Nanobody design against a Bacteroidota PIN domain protein

The target is a predicted nucleic acid-binding protein from Bacteroidota that contains a PIN domain, and this sequence may cover only one domain of it: MNDNVFLDTNILVYSYSFTEKDKQKIARKLIAESNSYISTQVIQELLNTLTKKFGINWDNAKNAARESLQNNSLFVNNEKTIIKACEIAQKYRYSFYDSLIISAAISCNCVMLCSEDLQHGQIIEGKLKIINPFF

The starting binder is a 119-residue nanobody (VHH): QVQLVESGGGLVQAGGSLRLSCAASGSIFSDAYMGWYRQAPGKQRELVAAINDVGRTKYADSVKGRFTISRDNAKNTVYLQMNSLKPGDTAVYYCNLFRRSPRSIQDYWGQGTQVTVSS

Here is the predicted structure of the unmutated complex.
């Protein structure tokens, strides 16, 4: 009976890391034990990172995306999410793409957004707390 | 159920010091990440300092070098030593206990203690 938790792309990337074994363990445990959400943006960024940064072929990248979709609930970004992201970017001074991650987390009624790169401890709109799970 | 009780707030002149304490009831303190947040009127609540379960710390840029967070697991207490206080530090300060367990997120808040820094 867990509250909804949103995962930023870097959490998924760590769950497939061959070299960051401690972070991989933490990321995999978070996915397994949480009512976890990702967005269409997170899947797109995962695929880009796996293929461009780590050189993983499309068969393996596709399998990672499929597994991520099986293990997490998907939120499909829409026009409301995009406009809300602009408001978040203006108010909190995040980049647009980081604000779109935050916007999706709010749209999923998440209480926590897990990310290594966003500001740990920040509270968005009085209801979403950004947490670095590796802290 | 965890209760957090802050103490140590008050009125102080600029340049002065205060030490905040937050005593936690319950048995989950040693595994918890502890934090101090503050909220000024009309502003959003912001993280001031955090300390994880092994003693690593983080600070807001506005307080680095002036504030020190610490914890005493034997007393279930977290502290915020605030030095070189500025009028901009005036706020209600809240203690936060955050703990992940396999099945839950435990996020507890104190009632807050007022800190007022006069110029």
């Amino acid at each position: 009976m867990n509250d909804n938790v949103f995962l930023d792309t870097n959490i998924l990337v760590y769950s497939y890391s061959f070299t960051e074994k401690d972070k991989q363990k933490i990321a995999r445990k978070l996915i397994a034990e949480s009512n976890s959400y990702i967005s269409t943006q997170v899947i797109q960024e995962l695929l880009n990172t796996l293929t461009k940064k780590f050189g993983i072929n499309w068969d393996n990248a596709k399998n990672a995306a499929r597994e991520s979709l099986q293990n997490n609930s998907l939120f499909v970004n829409n026009e409301k999410t995009i406009i809300k992201a602009c408001e978040i970017a203006q108010k909190y001074r995040y980049s647009f793409y980081d604000s779109l991650i935050i916007s999706a987390a709010i749209s999923c009624n998440c209480v926590m957004l897990c990310s290594e790169d966003l500001q740990h401890g920040q509270i968005i709109e009085g209801k979403l707390k950004i947490i670095n799970p590796f802290f | 159920q965890v209760q957090l009780v802050e103490s140590g707030g008050g009125l102080v002149q600029a340049g002065g010091s205060l030490r905040l304490s937050c005593a936690a009831s319950g048995s989950i303190f040693s595994d918890a990440y502890m934090g101090w947040y503050r909220q000024a009127p009309g502003k959003q609540r912001e993280l001031v300092a955090a300390i994880n379960d092994v003693g690593r710390t983080k600070y807001a840029d506005s307080v680095k070098g002036r504030f020190t967070i610490s914890r005493d697991n034997a007393k279930n207490t977290v502290y915020l030593q605030m030095n070189s206080l500025k009028p901009g530090d005036t706020a209600v300060y809240y203690c936060n206990l955050f703990r992940r367990s396999p099945r839950s997120i435990q996020d507890y808040w104190g009632q807050g203690t007022q800190v007022t820094v006069s110029s």

The site lies near the two ends of the target chain. CDR1 and CDR2 of the binder gather around the target's last residue, F135, while the framework lies against target H120, G121, I123 and Y92. CDR3 covers strand residues M112, K129 and I131 of the target. Numbering is sequential along each chain and follows no antibody scheme.

All structures and binding effects here are computed, not measured. Each variant is built on the best design so far, called the template, and compared with it. Substitutions are always in the binder.

Variant 1. P102→R replaces a CDR3 proline that only grazes target E33. Carrying it, the predicted complex appears more stable than the template's. The arginine lies against target E33 and forms a salt bridge with it. Elsewhere, binder R103 reaches target N2, the backbone of binder I105 hydrogen-bonds to target D3, and binder R56 meets target F135. The gain may come from both the charge pair and a loop freed of proline's constraint. R102 enters the template.

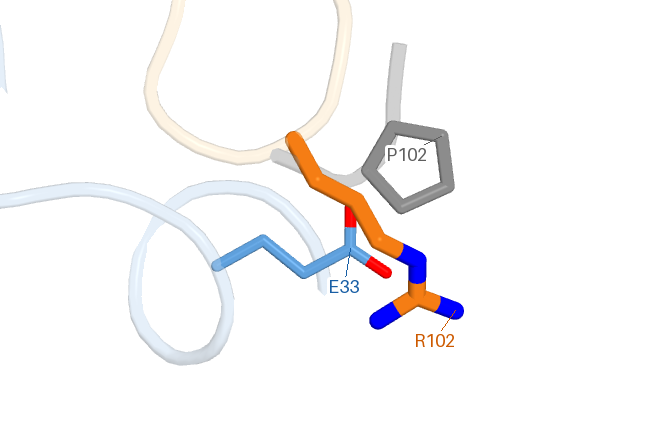
P102→R beside target E33, with the old side chain gray, the new one orange and target residues blue. In every panel, a dashed line is a polar contact in that particular model; the text goes by what most predictions agree on, which may be fewer bonds.

Variant 2. I51→T changes a CDR2 residue in marginal contact with target F135. The substitution is predicted to make the nanobody bind no differently. Threonine is just as peripheral, and as another β-branched residue it probably fills much the same role in the fold. The template keeps I51.

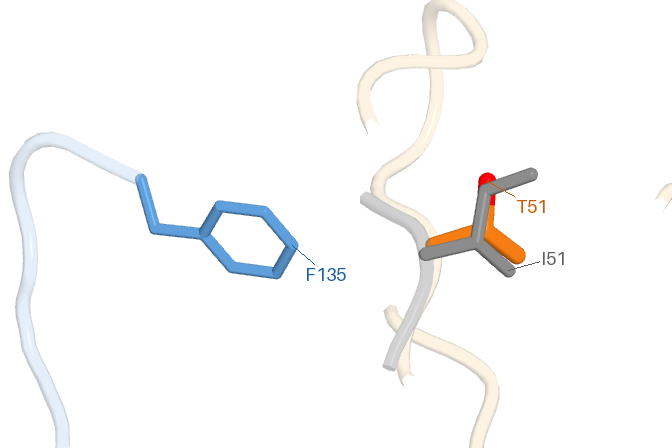
I51→T near target F135.

Variant 3. I51→K puts a long, charged side chain at the same position on the fringe of target F135. Binding-wise, the variant is predicted to be impaired, and it cannot be placed reliably on the target. The contacts do not explain this. Position 51 usually faces into a nanobody's core, which might accept threonine more easily than a charge. I51 stays.

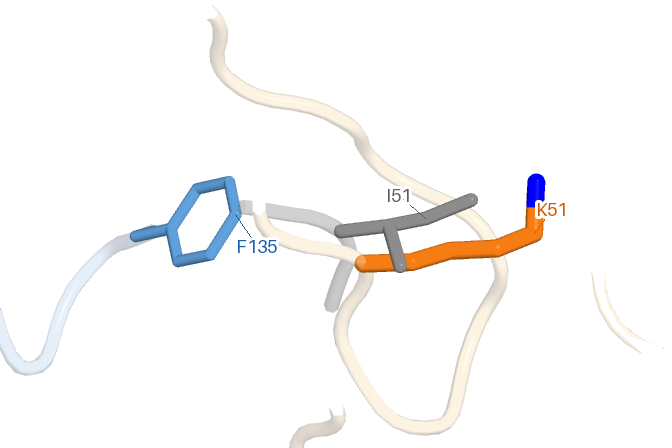
I51→K near target F135.

Variant 4. R100→V shortens a CDR3 residue that rests against target L30 and hydrogen-bonds to target S34. With it in place, the modelled engagement of the target is far worse than the template's. No dependable pose emerges. Valine probably lacks the reach to cover this patch, and its side chain cannot hydrogen-bond. It is not kept.

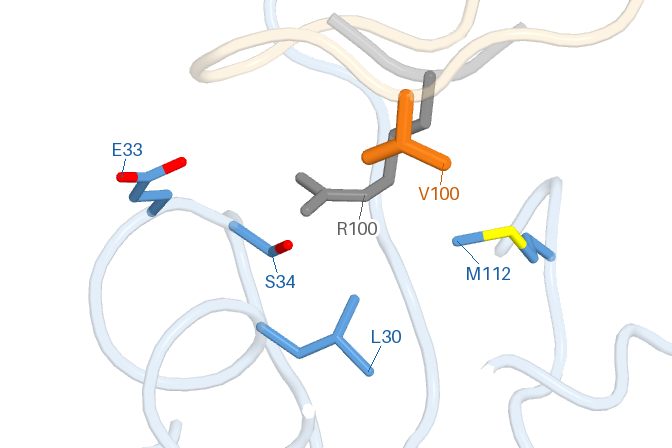
R100→V with target L30, E33, S34 and M112.

Variant 5. F98→E replaces a CDR3 ring that lies across target M112, K129 and I131. With this substitution, predicted binding is much weaker than for the template, and the binder's position becomes uncertain. Although K129 offers a positive charge, the surface here is largely hydrophobic, and covering it with a carboxylate is likely to be costly. F98 stays.

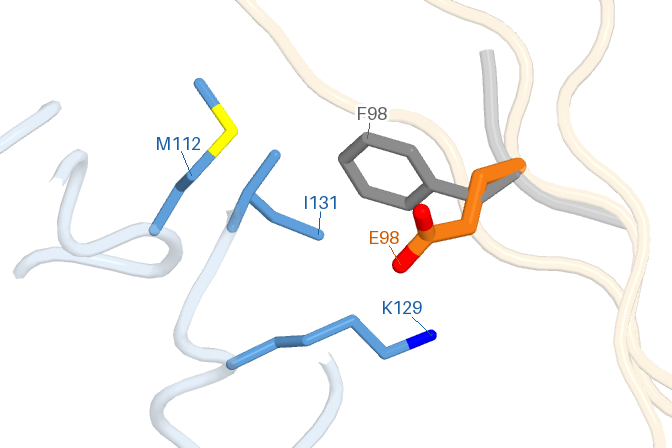
F98→E overlaid on the template's pose, with target M112, K129 and I131.

Variant 6. R100→Y puts an aromatic ring in place of the arginine that contacts target L30 and S34. The variant likely ranks far above the template as a binder. Tyrosine fits against target V5, S34 and M112 and hydrogen-bonds to the backbone of target D3. Binder Y33 shifts too, gaining target H120 and I131 while losing its hydrogen bond to the F135 backbone. The patch seems to suit a side chain with reach, a broad nonpolar face and a polar tip, a combination that valine lacks. Y100 enters the template.

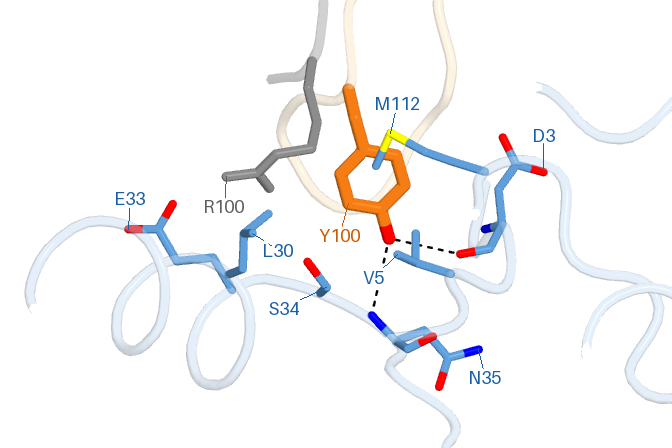
R100→Y with target D3, V5, L30, E33, S34 and M112.

Variant 7. F98→E and R102→I come together in CDR3. In this template F98 still covers target M112, K129 and I131, while R102 only brushes target M1. Carrying both, the predicted complex appears far less stable than the template's, and its arrangement is unresolved. F98→E was very damaging alone and could account for the loss, so little can be said about isoleucine at 102. Neither is kept.

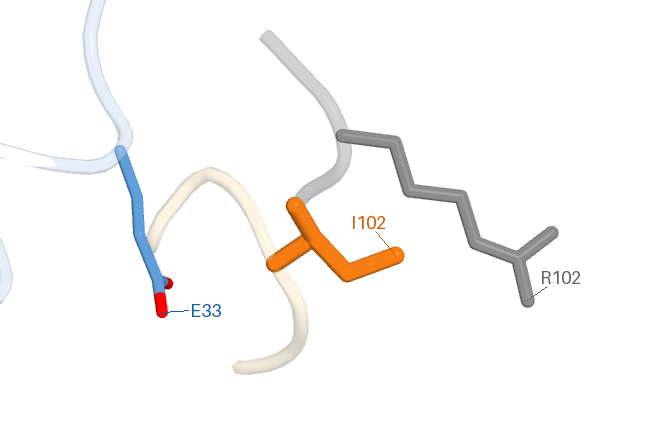
R102→I overlaid on the template's pose, with target E33.

Variant 8. R56→I changes a CDR2 residue that leans on target F135. The substitution is predicted to make the nanobody bind much worse. Isoleucine still touches F135, and binder A50 joins it, but binder Y33 loses that contact and binder Y100 loses its hydrogen bond to the target D3 backbone. These shifts hardly explain so large a drop. Arginine's charge may suit the nearby end of the target chain, with its terminal carboxylate. R56 stays.

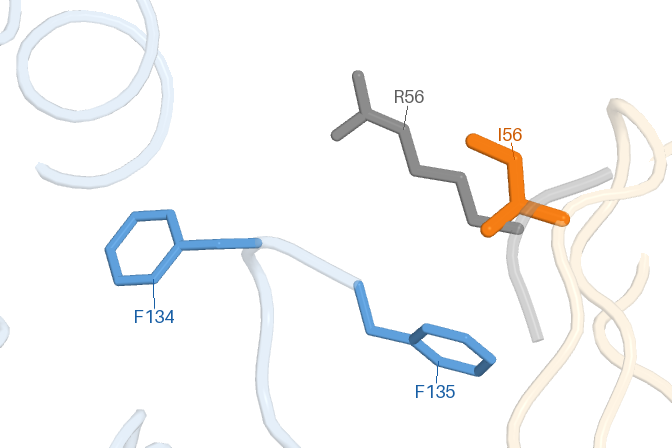
R56→I with target F134 and F135.

Variant 9. K58→W replaces a CDR2 lysine that spans target H120 and F135. Binding-wise, the variant is predicted to be impaired. Tryptophan keeps F135 but not H120. Binder A50 gains F135, while binder Y33 leaves target I131 and binder Y100 loses its bond to the target D3 backbone. A rigid, bulky ring probably fits between H120 and F135 less well than a flexible lysine. K58 stays.

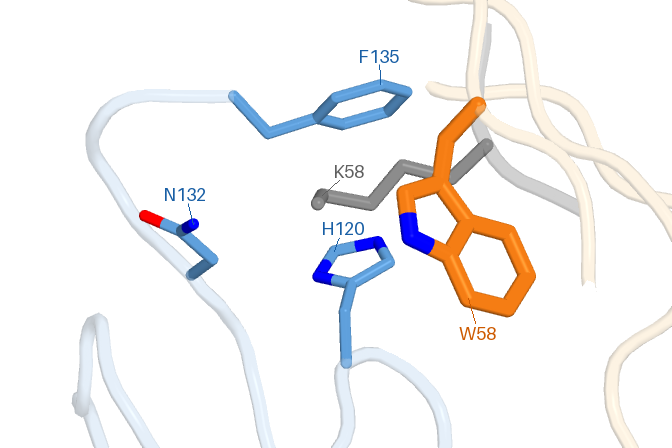
K58→W with target H120, N132 and F135.

Variant 10. R56→I is paired with I105→Y. R56 touches target F135, and I105, in CDR3, contacts target D3 and V111 and bonds to D3 through its backbone. With the pair in place, the modelled engagement of the target is worse than the template's. Both new residues keep those contacts, but binder F98 comes away from target M112, among other shifts. The drop is smaller than with R56→I alone, so tyrosine at 105 may be tolerated or even compensate somewhat, though it is not tested alone. Neither is kept.

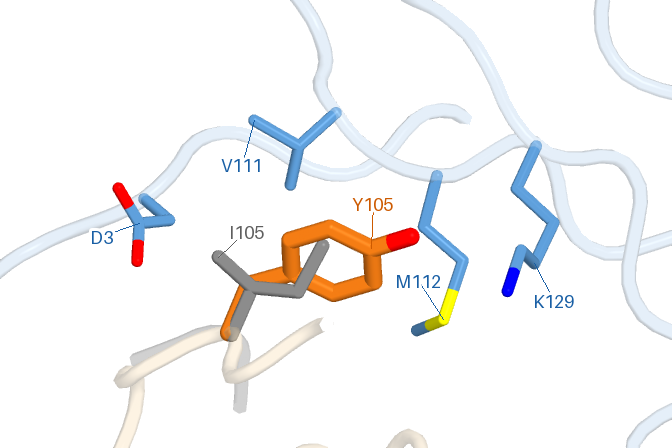
I105→Y with target D3, V111, M112 and K129.

Variant 11. D107→Y replaces the CDR3 aspartate that forms a salt bridge with target K129. With this substitution, predicted binding is much weaker than for the template, and no trustworthy pose is found. The likely cause is the missing charge partner for K129, perhaps compounded by tyrosine's bulk. D107 stays.

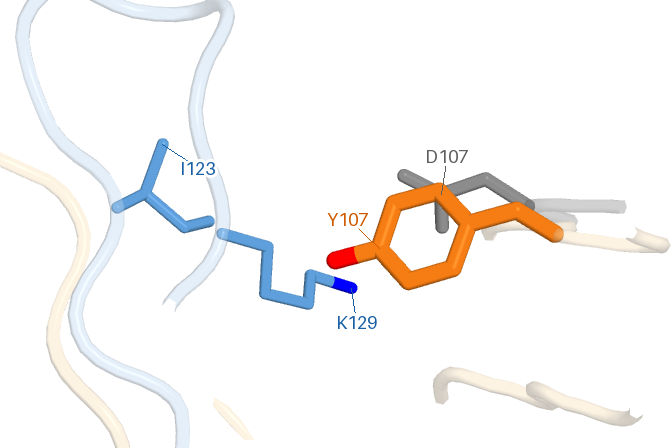
D107→Y overlaid on the template's pose, with target I123 and K129.

Variant 12. Y33→E in CDR1 comes with S104→K in CDR3. Y33 lies against target H120, I131 and F135, while S104 only skims target M1 and D3. The variant likely ranks above the template as a binder. The new glutamate hydrogen-bonds to H120 and keeps F135, and the lysine settles against M1. Binder Y100 trades its bond to the target D3 backbone for one to target S34, and binder R103 reaches target E33. Either a polar partner for the histidine or a longer reach toward the N-terminus could help, and the two cannot be separated here. Both enter the template.

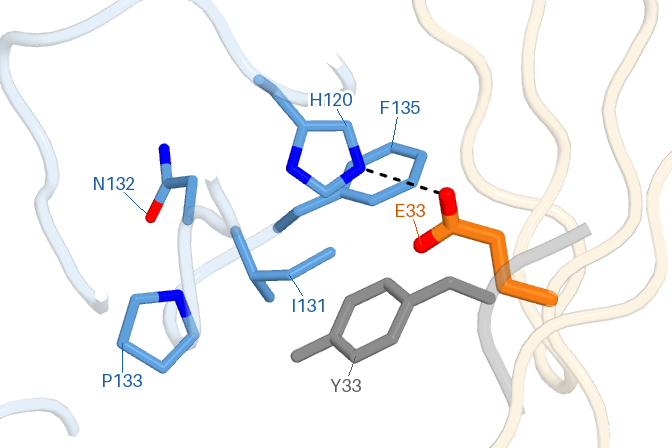
Y33→E with target H120, I131, N132, P133 and F135.

Variant 13. N52→G in CDR2 comes with Y100→F in CDR3. N52 touches target F135 and hydrogen-bonds to its backbone, while Y100 covers target V5 and M112 and hydrogen-bonds to S34. Carrying both, the predicted complex appears far less stable than the template's. Glycine all but loses F135. Phenylalanine lies against target V5, L30, S34 and M112 but has no hydroxyl to offer. Each substitution removes a hydrogen bond, and glycine may also loosen CDR2, so the loss cannot be assigned to either alone. Neither is kept.

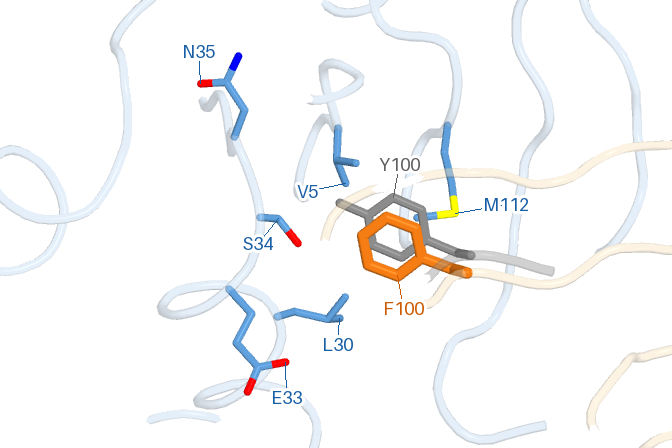
Y100→F with target V5, L30, E33, S34 and M112.

Variant 14. I105→Q changes the residue that sits against target V111 and M112 and bonds to target D3 through its backbone. The substitution is predicted to make the nanobody bind much worse, and the model gives no reliable placement. A polar amide is probably a poor cover for these hydrophobic residues, where isoleucine and tyrosine both offer more nonpolar surface. It is not kept.

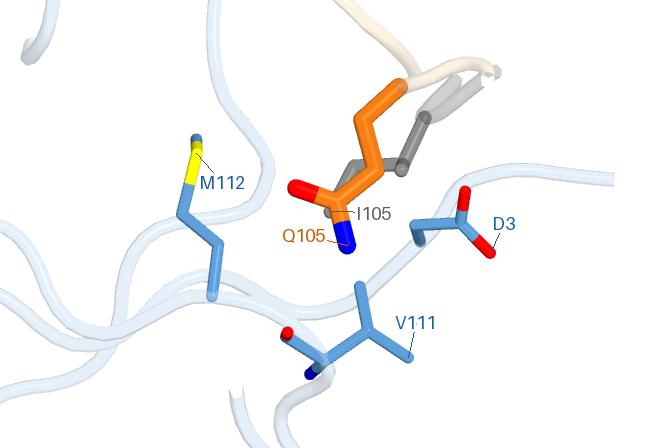
I105→Q overlaid on the template's pose, with target D3, V111 and M112.

Variant 15. D107→S puts a small, neutral residue in place of the salt-bridge partner of target K129. Binding-wise, the variant is predicted to be severely impaired. Serine makes no consistent contact with the target. Since a small replacement and a large one both do badly, the lost negative charge is the likeliest explanation. D107 stays.

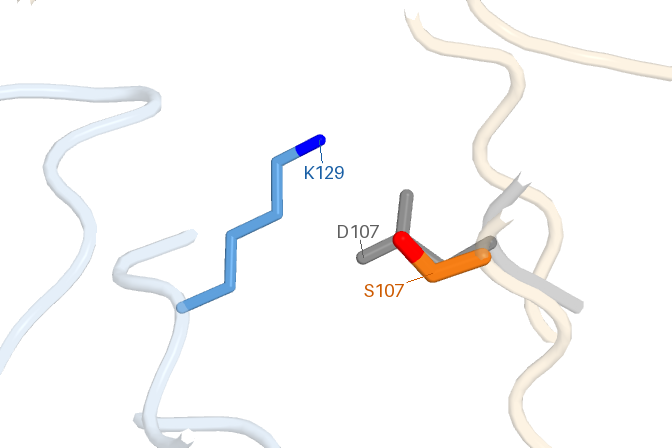
D107→S with target K129.

Variant 16. R103→G removes a CDR3 side chain. The arginine touches target N2, E33 and S34, hydrogen-bonds to the E33 backbone, and pairs backbone to backbone with target D3. With glycine in place, the modelled engagement of the target is better than the template's. Only the backbone bond to D3 remains, so the contacts do not explain the gain. Glycine may let the loop adopt this pairing with less strain. G103 enters the template.

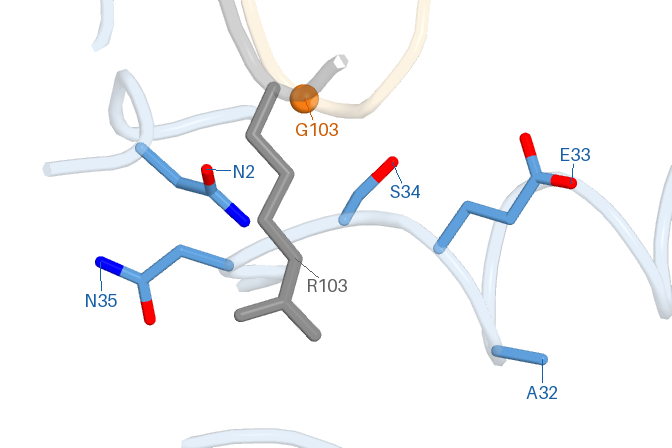
R103→G with target N2, A32, E33, S34 and N35.

Variant 17. I105→V trims a residue that now touches target V111 and retains its backbone bond to target D3. With this substitution, predicted binding is stronger than for the template. Valine keeps both interactions and also meets target M112. It preserves the nonpolar character that glutamine lacks, and its smaller size may let the loop sit closer. V105 enters the template.

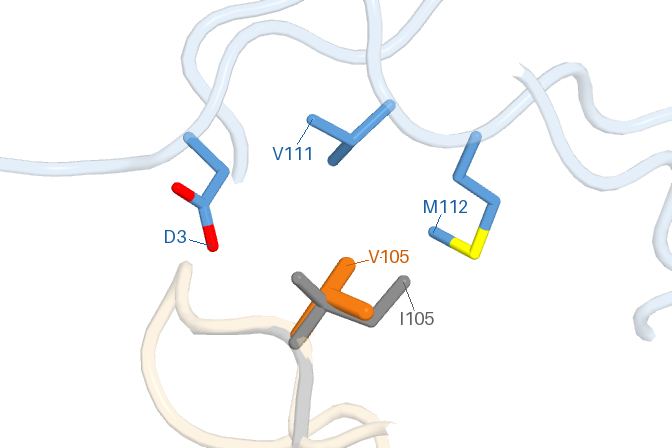
I105→V with target D3, V111 and M112.

Variant 18. K104→R exchanges basic residues where the lysine lies along target M1 and hydrogen-bonds to its backbone. The variant likely ranks alongside the template as a binder. Arginine keeps the hydrogen bond without the close packing, which suggests that either long, basic side chain serves here. The template keeps K104.

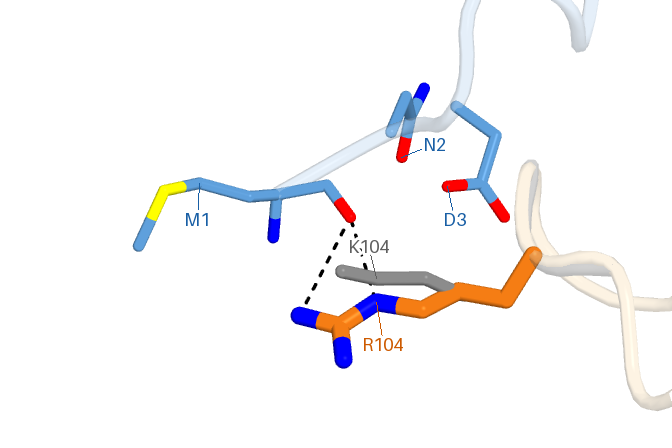
K104→R with target M1, N2 and D3.

The best design overall is variant 17, which carries Y33→E, R100→Y, P102→R, R103→G, S104→K and I105→V. It is predicted to bind far better than the starting nanobody, and its interface is modelled with confidence.

Its sequence is: QVQLVESGGGLVQAGGSLRLSCAASGSIFSDAEMGWYRQAPGKQRELVAAINDVGRTKYADSVKGRFTISRDNAKNTVYLQMNSLKPGDTAVYYCNLFRYSRGKVQDYWGQGTQVTVSS

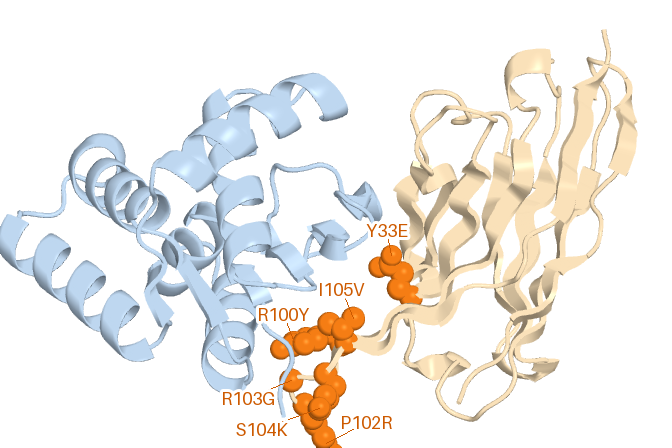
The final complex, with the target pale blue, the binder pale orange and the side chains that differ from the start shown as orange spheres.

The predictions favor a CDR3 that covers the hydrophobic surface around target M112. That means an aromatic ring at binder 98 over target M112, K129 and I131, a tyrosine at 100 over target V5, L30 and M112 with a hydrogen bond to S34, and a compact nonpolar residue at 105 against target V111 and M112. Beside this surface, target K129 calls for an acidic partner at binder 107 and also hydrogen-bonds to binder N96. Along the target's N-terminus, the favored loop has arginine rather than proline at 102, glycine at 103 and lysine or arginine at 104, with the backbone at 103 and 105 bonding to target D3.

Around target H120 and F135, the predictions favor keeping binder R56 and K58, along with N52 and the glutamate at 33, though those two are changed only in pairs. Binder Y37, L47 and W109 supply framework contacts to target H120, G121 and I123 and remain untested. The changes to avoid in the binder are a charge at 51 or 98, a short side chain at 100, a polar amide at 105, a neutral residue at 107, and hydrophobic replacements for the basic residues at 56 and 58.